Client: What surface does this 92-residue minibinder cover on its target, a dienelactone hydrolase domain-containing protein from Hyphomicrobiales?

The target: MSNVRRRDFVVGLSAAGAVTAVKAQPGITVDRFGQGGGSRPTIILLYGSDGLTNSGRYEFAAQTIVSAGYTVLVPRYFEATGDSRARFSEIRTKFVVWRQAIESILDEQPASGRIGLVGFSLGGALALGLAARSTRIRAVVEYFGFQPADLEDGNKLPPTLILHGDADRIVPASNAASIERLIKSQGGLVDSHIYSGEGHGLSLVSLADAVSRTQNFLRRHV

The starting binder: MKIPLSILVDFFVALVLIASRKEANGEPLSDDQRDIFRAWLRIMEGPNGEELSRELEREARRAGKPEIARAVRSFLEGPLRRRFRRLIRRRR

Modelled complex:
């Protein structure tokens, strides 16, 4: 056997182990990235209103987190309402259904498991809403998210990292300030970074910095 | 903006895993993945790309990821880089 096959083995082995889709209760699909089992902590990654139509960016994010030593779960939570994407006008009425579907996935995780959340846009709001109703979440990282309704009615939030562009015309950066103020008012730990000139969905250079901040935060708290 | 070498290793690993999955499934890159792959190529084929590739190889070995170091070597030497280009061009 030739040494050329070693390079092929590295690439082929990675492909074979990268993604597993399973049907979870209450019947939503969960995409798993990386190896499961052992004492590896789990990150639940929550997409935004475009759903998996923008899945390539979420796959990149998931695989960078896997490379940092995590199992990543991506619940297809829009399935709970029969959607592939969401219009902004629909969020208020469907939010609790989506959050409850994700809570079911969280409840299926081993009780001793270490769990963190990473959420983008709508997924950021869902991460906060989930963390406010569960004692199982060790940390939240939210990218250009917003404060969900009823957040004040929930538990004190866990350590939270907020990443946002100040030129975001879809979710204004004032949302980041509001979330930070709430967490501080609870006596919680919150960190934030506002990217000057960035809109909704950071440029590659800012995204690289955001990934670095995310991985450092997860390492400290998860 | 300073990006730690360990983060660039994680980016490279993510690209390798995405490429392997897309090839195995016969799927094209999405538009946003194509942009990320193009950005990686521009950086690594630029004036400092060869030195950066050698630094990434050393960082992967230091981090206990010898299979990733070999993948960086394959990218530097050409085979993996050509696979990335083929994926960028695929439009199926």
């Amino acid at each position: 056997m030739s040494n050329v096959r070693r390079r092929d083995f590295v690439v082929g082995l990675s492909a074979a182990g990268a993604v597993t889709a399973v049907k979870a209760q209450p019947g939503i699909t969960v995409d798993r990235f990386g190896q499961g089992g052992g004492s590896r902590p789990t990150i639940i990654l929550l997409y935004g209103s475009d759903g998996l139509t923008n899945s390539g960016r979420y796959e990149f994010a998931a695989q960078t987190i896997v490379s940092a030593g995590y199992t990543v779960l991506v619940p297809r939570y829009f399935e709970a309402t029969g959607d592939s994407r969401a219009r902004f006008s629909e969020i208020r009425t469907k939010f609790v259904v989506w959050r409850q579907a994700i809570e079911s996935i969280l409840d299926e995780q081993p009780a001793s498991g270490r769990i963190g959340l990473v959420g983008f846009s709508l997924g950021g709001a869902l991460a906060l809403g989930l963390a406010a109703r569960s004692t199982r979440i060790r940390a939240v990282v939210e990218y250009f998210g917003f404060q969900p309704a009823d957040l004040e009615d929930g538990n004190k939030l866990p350590p939270t990292l907020i990443l946002h562009g100040d030129a975001d015309r879809i979710v204004p950066a004032s949302n980041a300030a509001s979330i930070e103020r709430l967490i501080k008012s609870q006596g919680g730990l919150v960190d934030s970074h506002i990217y000057s000139g960035e809109g909704h969905g950071l440029s590659l250079v800012s995204l690289a910095d955001a990934v670095s901040r995310t991985q450092n935060f997860l390492r400290r708290h998860v | 903006m300073k990006i730690p070498l360990s983060i660039l290793v994680d980016f490279f690993v993510a690209l390798v895993l995405i490429a392997s999955r897309k090839e195995a499934n016969g799927e094209p890159l999405s538009d946003d993945q194509r942009d990320i792959f193009r950005a990686w190529l521009r950086i690594m084929e630029g004036p400092n790309g060869e030195e950066l590739s050698r630094e990434l190889e050393r960082e992967a070995r230091r981090a206990g990821k010898p299979e990733i170091a070999r993948a960086v070597r394959s990218f530097l030497e050409g085979p993996l880089r050509r696979r990335f280009r083929r994926l960028i061009r695929r439009r199926r």

Consultant: It covers a mostly helical patch, from target Gly56 to Ser67 and from Ala208 to Gln215, mainly using its first two helices. Nothing here is measured in a lab: structures and outcomes alike are computed predictions.

Client: Is M1S an upgrade over the starting binder?

Consultant: Yes, it's a predicted upgrade, and it becomes the working design. Binder Met1, in the opening loop, rests against target Asp209, which serine only grazes. A small polar residue may be comfortable beside that acid, but the gain could lie elsewhere: binder Asp10 now meets target Ala68, and binder Ser20 meets target Ser14.

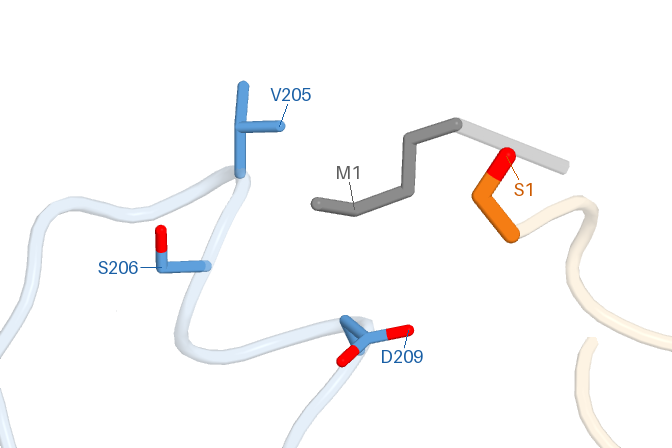
M1S near target Val205, Ser206 and Asp209, with the old side chain gray, the new one orange and target residues blue. Only one of the repeated predictions is pictured each time, with dashes for its possible hydrogen bonds; a bond that most other predictions lack is treated as absent in the text.

Client: Would A14Y/L15F leave it binding any differently from the working design?

Consultant: Yes, far more weakly, by prediction. In helix 1, binder Ala14 fits against target Phe60, Gln63 and Thr64, and binder Leu15 also touches Phe60. The variant has no reliable placement. Two aromatic rings may overcrowd this spot, though their effects can't be separated.

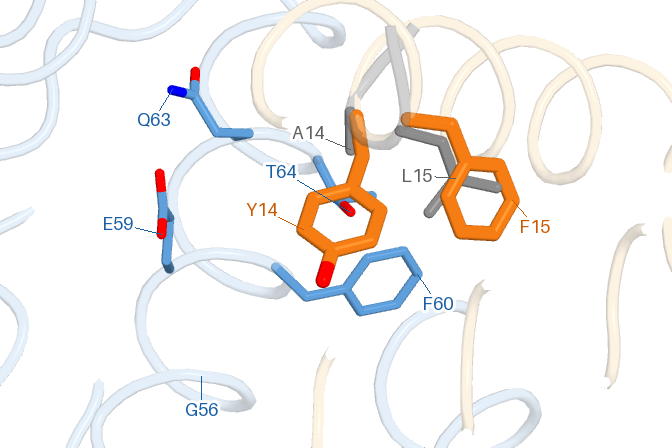
A14Y/L15F laid onto the earlier design's pose, with target Gly56, Glu59, Phe60, Gln63 and Thr64.

Client: Would the Q33F/E67D variant bind better or worse?

Consultant: Far worse, as modelled. Binder Gln33, in helix 2, touches target Gly56 and hydrogen-bonds to Glu59, a bond phenylalanine's side chain cannot make. Binder Glu67, in helix 4, only brushes target Phe9. That makes Q33F the likelier cause, but the variant yields no trustworthy complex to inspect.

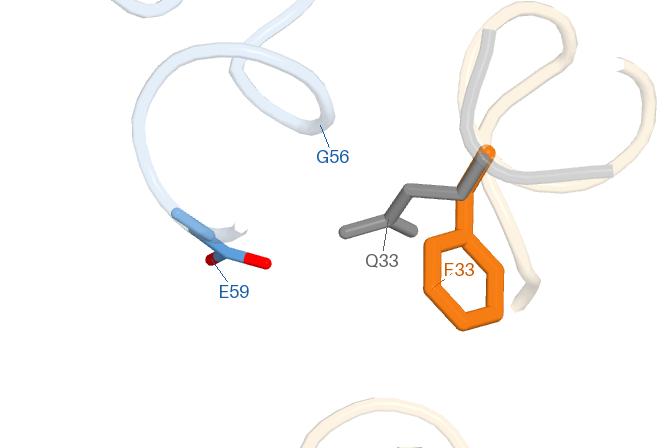
Q33F with target Gly56 and Glu59.

Client: Is F11I/M44F an upgrade for binding?

Consultant: No, it's a predicted downgrade. Binder Phe11, in helix 1, spans target Phe60, Thr64, Ala208 and Val211, while isoleucine reaches only Phe60. Binder position 44, in helix 2, has no lasting target contact either way. The shorter reach may matter in this setting, or Phe44 may disturb the binder itself.

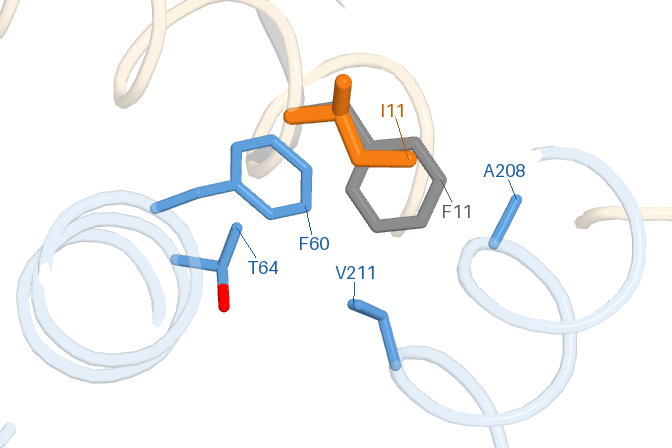
F11I with target Phe60, Thr64, Ala208 and Val211.

Client: Would P4I/K65E change how it binds?

Consultant: Yes, it's expected to bind far more weakly. Both swaps sit in binder loops, where Pro4 skims target Ser212 and Lys65 hydrogen-bonds to the backbone of target Ser67. No dependable bound arrangement emerges afterward. Reversing the lysine's charge could cost that bond, and losing proline could loosen its loop.

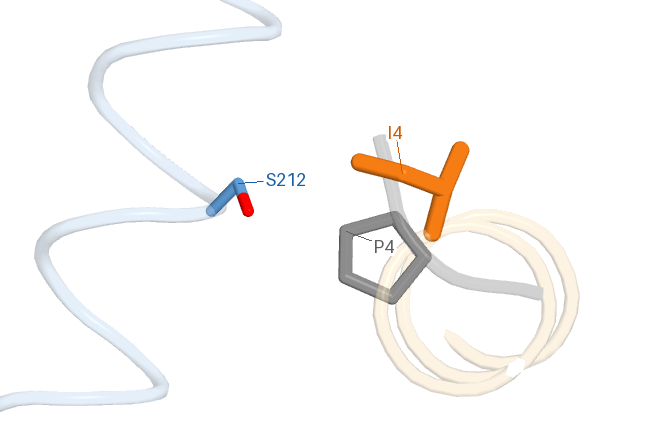
P4I laid onto the earlier design's pose, with target Ser212.

Client: Would A14M/S20Q bind better or worse than the working design?

Consultant: Far worse, in the prediction. Binder Met14 touches target Glu59 and Phe60, giving up alanine's contacts with Gln63 and Thr64. Binder Ser20, also in helix 1, hydrogen-bonds to target Ser14, whereas glutamine finds no steady partner. The binder shifts, which again suggests little room at position 14, although the second swap may contribute.

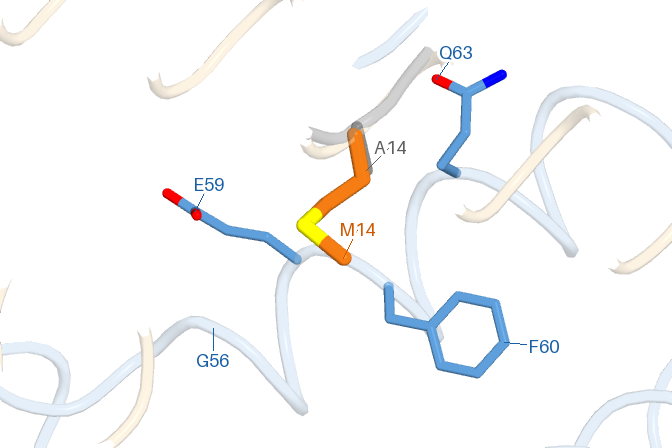
A14M with target Gly56, Glu59, Phe60 and Gln63, the old binder laid onto the new pose.

Client: Is R21K an upgrade?

Consultant: No, it's a large computed downgrade. Binder Arg21, in helix 1, forms a salt bridge with target Glu59 and leans on Val19. Lysine keeps the bridge but loses Val19, and the bridge from binder Asp32 to target Arg57 also disappears. Charge alone seems insufficient, and arginine's broad, flat tip may supply useful packing.

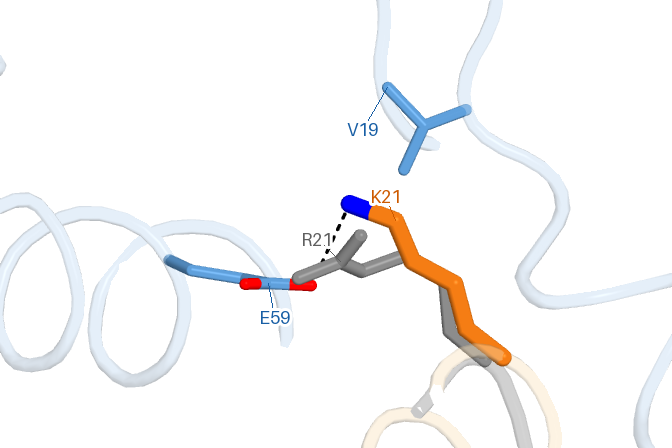
R21K with target Val19 and Glu59.

Client: Would I36V leave it binding any differently?

Consultant: Yes, predicted binding is much weaker. Binder Ile36, in helix 2, touches both target Phe60 and Leu204. Valine, one carbon smaller, keeps only Phe60, and binder Arg21 also slips off target Val19. The extra carbon probably helps join those two hydrophobic target residues into one buried patch.

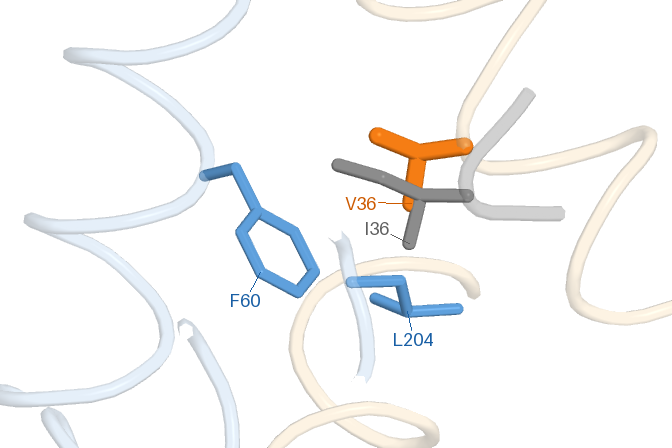
I36V with target Phe60 and Leu204.

Client: Would L15V/I18M bind better or worse?

Consultant: Much worse, as computed. In helix 1, binder Val15 loses leucine's contact with target Phe60. Binder Ile18 lies against target Glu59 and Phe60, while methionine lies against Gly56 and Glu59. Both positions thus leave the aromatic ring, which plausibly explains why the binder shifts.

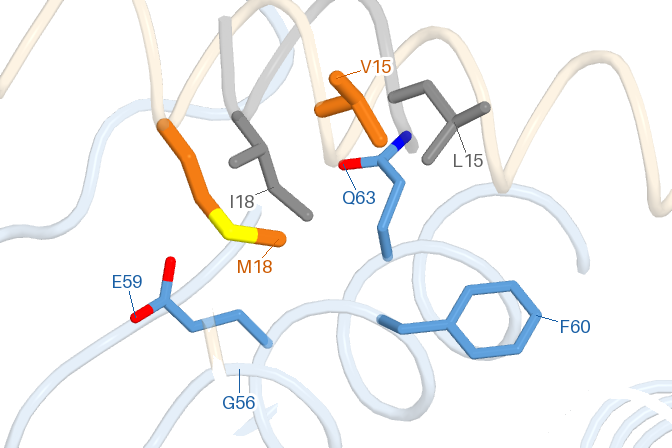
L15V/I18M with target Gly56, Glu59, Phe60 and Gln63.

Client: Is D10Y an upgrade over the working design?

Consultant: No, the prediction is a steep downgrade. Binder Asp10, in helix 1, hydrogen-bonds to target Ser67 and touches Ala68. Tyrosine touches both, plus target Gln215, but loses the hydrogen bond. The binder moves, and its Ile36 leaves target Leu204. A compact hydrogen-bond acceptor appears to suit this site better than a bulky ring.

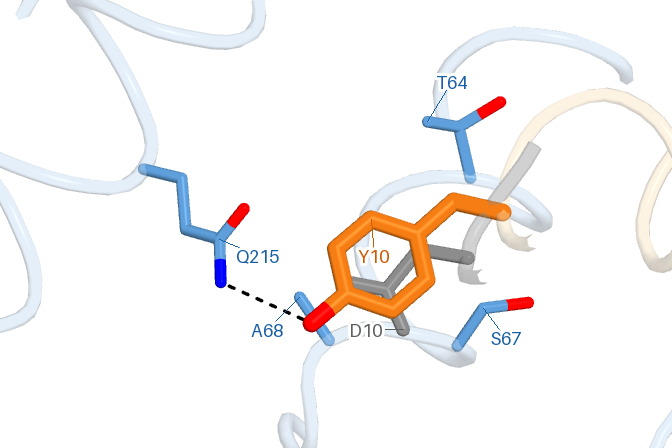
D10Y with target Thr64, Ser67, Ala68 and Gln215.

Client: Would Q33F on its own make any difference to binding?

Consultant: Yes, modelled binding is far weaker. Binder Phe33 loses glutamine's hydrogen bond to target Glu59 and hardly reaches Gly56, while binder Asp10 loses its bond to target Ser67. This step shows that Q33F is damaging without E67D, probably because it takes a polar partner away from a charged residue.

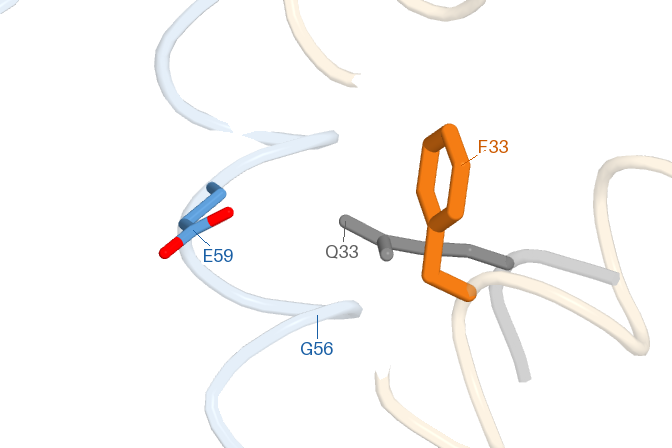
Q33F with target Gly56 and Glu59.

Client: Would the I7T/L17A variant bind better or worse?

Consultant: Better, by prediction, so both helix 1 swaps join M1S in the working design. Binder Ile7 rests on target Ser212 and Gln215, and threonine keeps Ser212 while hydrogen-bonding to Gln215. Binder Asp10 gains a bond to Gln215 too. Binder Ala17 keeps leucine's contact with target Gln63 but trades Leu13 and Gly17 for Ala16. A hydroxyl seems well matched to the polar neighbours of position 7, but neither swap can be credited alone.

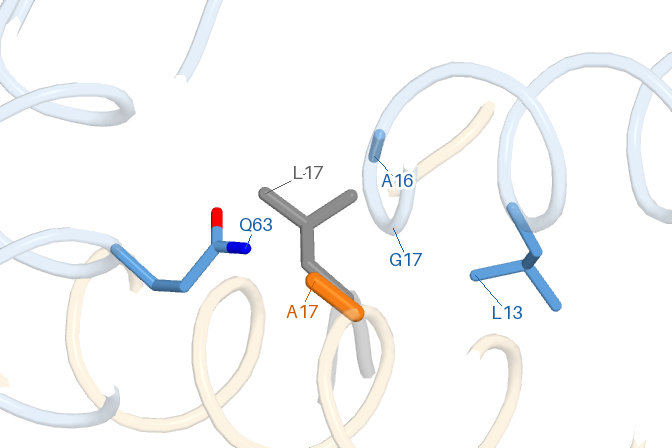
L17A with target Leu13, Ala16, Gly17 and Gln63.

Client: Is D35E an upgrade over that design?

Consultant: No, it's a sideways move in predicted binding. Binder Asp35, in helix 2, just grazes target Leu204. The longer glutamate grazes target Arg57 as well but engages neither firmly, so the working design keeps aspartate.

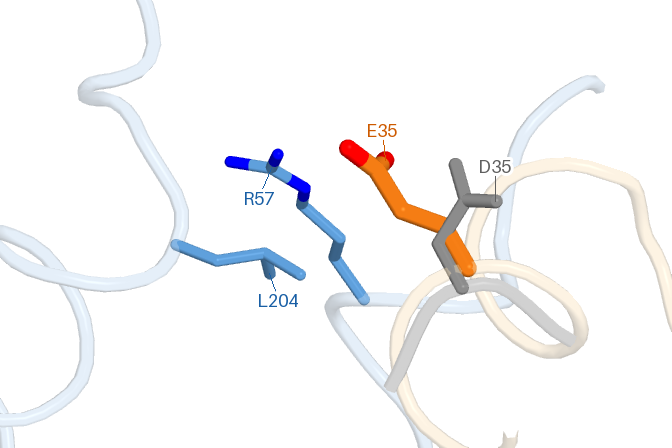
D35E with target Arg57 and Leu204.

Client: Would D35E/L76R leave it binding any differently?

Consultant: No, essentially no differently, as modelled. Binder Glu35 now forms a salt bridge with target Arg57, while position 76, in binder helix 4, has no steady target contact as leucine or arginine. The contacts don't explain why the bridge brings no gain, though exposed charge pairs often add little. Neither swap is kept.

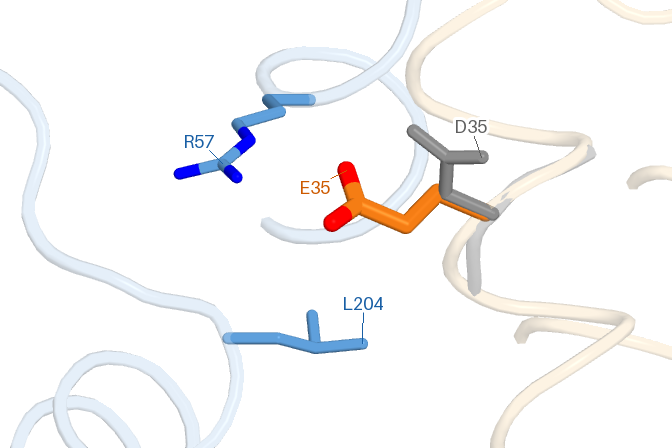
D35E with target Arg57 and Leu204.

Client: Would S1M/F11I bind better or worse?

Consultant: Neither: the prediction is about the same, and the working design stands. Binder Ile11 keeps target Phe60 and Ala208 but loses Thr64 and Val211. Binder Met1 reaches target Val205 and Asp209, where serine has no steady contact, and binder Thr7 picks up target Val211 and a hydrogen bond to Ser212. These additions may offset the missing ring, so the preferences at positions 1 and 11 seem to depend on context.

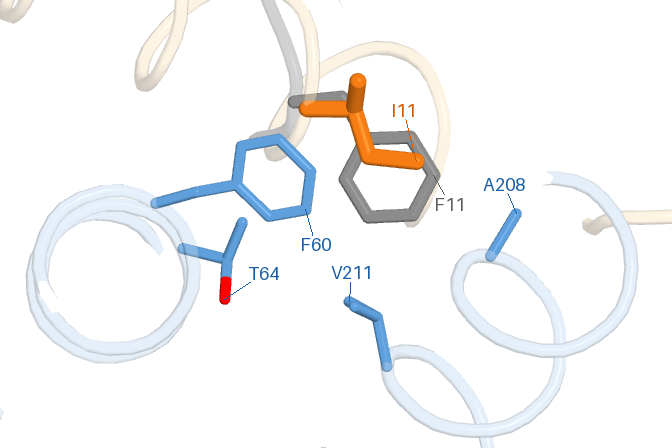
F11I with target Phe60, Thr64, Ala208 and Val211.

Client: Which design ranks best overall?

Consultant: The one carrying M1S/I7T/L17A. It is predicted to bind far better than the start, with a confidently modelled interface.

Its sequence: SKIPLSTLVDFFVALVAIASRKEANGEPLSDDQRDIFRAWLRIMEGPNGEELSRELEREARRAGKPEIARAVRSFLEGPLRRRFRRLIRRRR

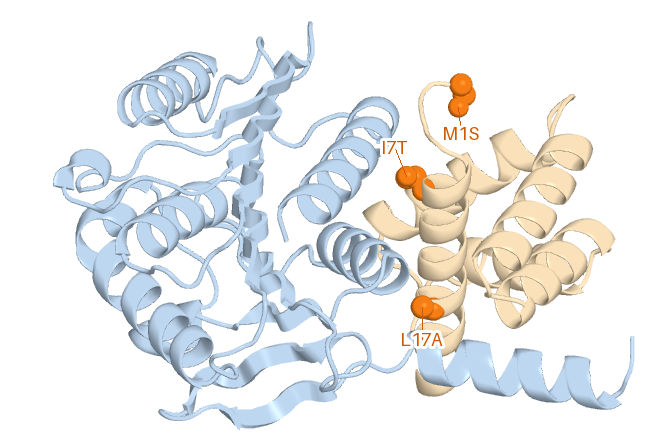
The whole final complex, with the target pale blue, the binder pale orange and side chains that differ from the start as orange spheres.

Client: What does this target want from a binder?

Consultant: The predictions favor hydrophobic cover around target Phe60, supplied by binder Phe11, Ala14, Leu15, Ile18 and Ile36. Position 36 does best with enough length to reach target Leu204. On the less certain evidence of paired swaps, position 14 should stay small and positions 15 and 18 should keep their shapes, while 11 tolerates isoleucine in one setting.

Around that core, they favor matched polar partners: binder Arg21 and Gln33 for target Glu59, binder Asp10 and Lys65 for target Ser67, and binder Thr7, tried together with Ala17, for target Gln215. Serine suits binder position 1, and a longer acid at 35 offers no clear benefit. The swaps to avoid put aromatic rings in place of the hydrogen-bonding residues at 10 or 33, lysine at 21, valine at 36 and, probably, bulk at 14.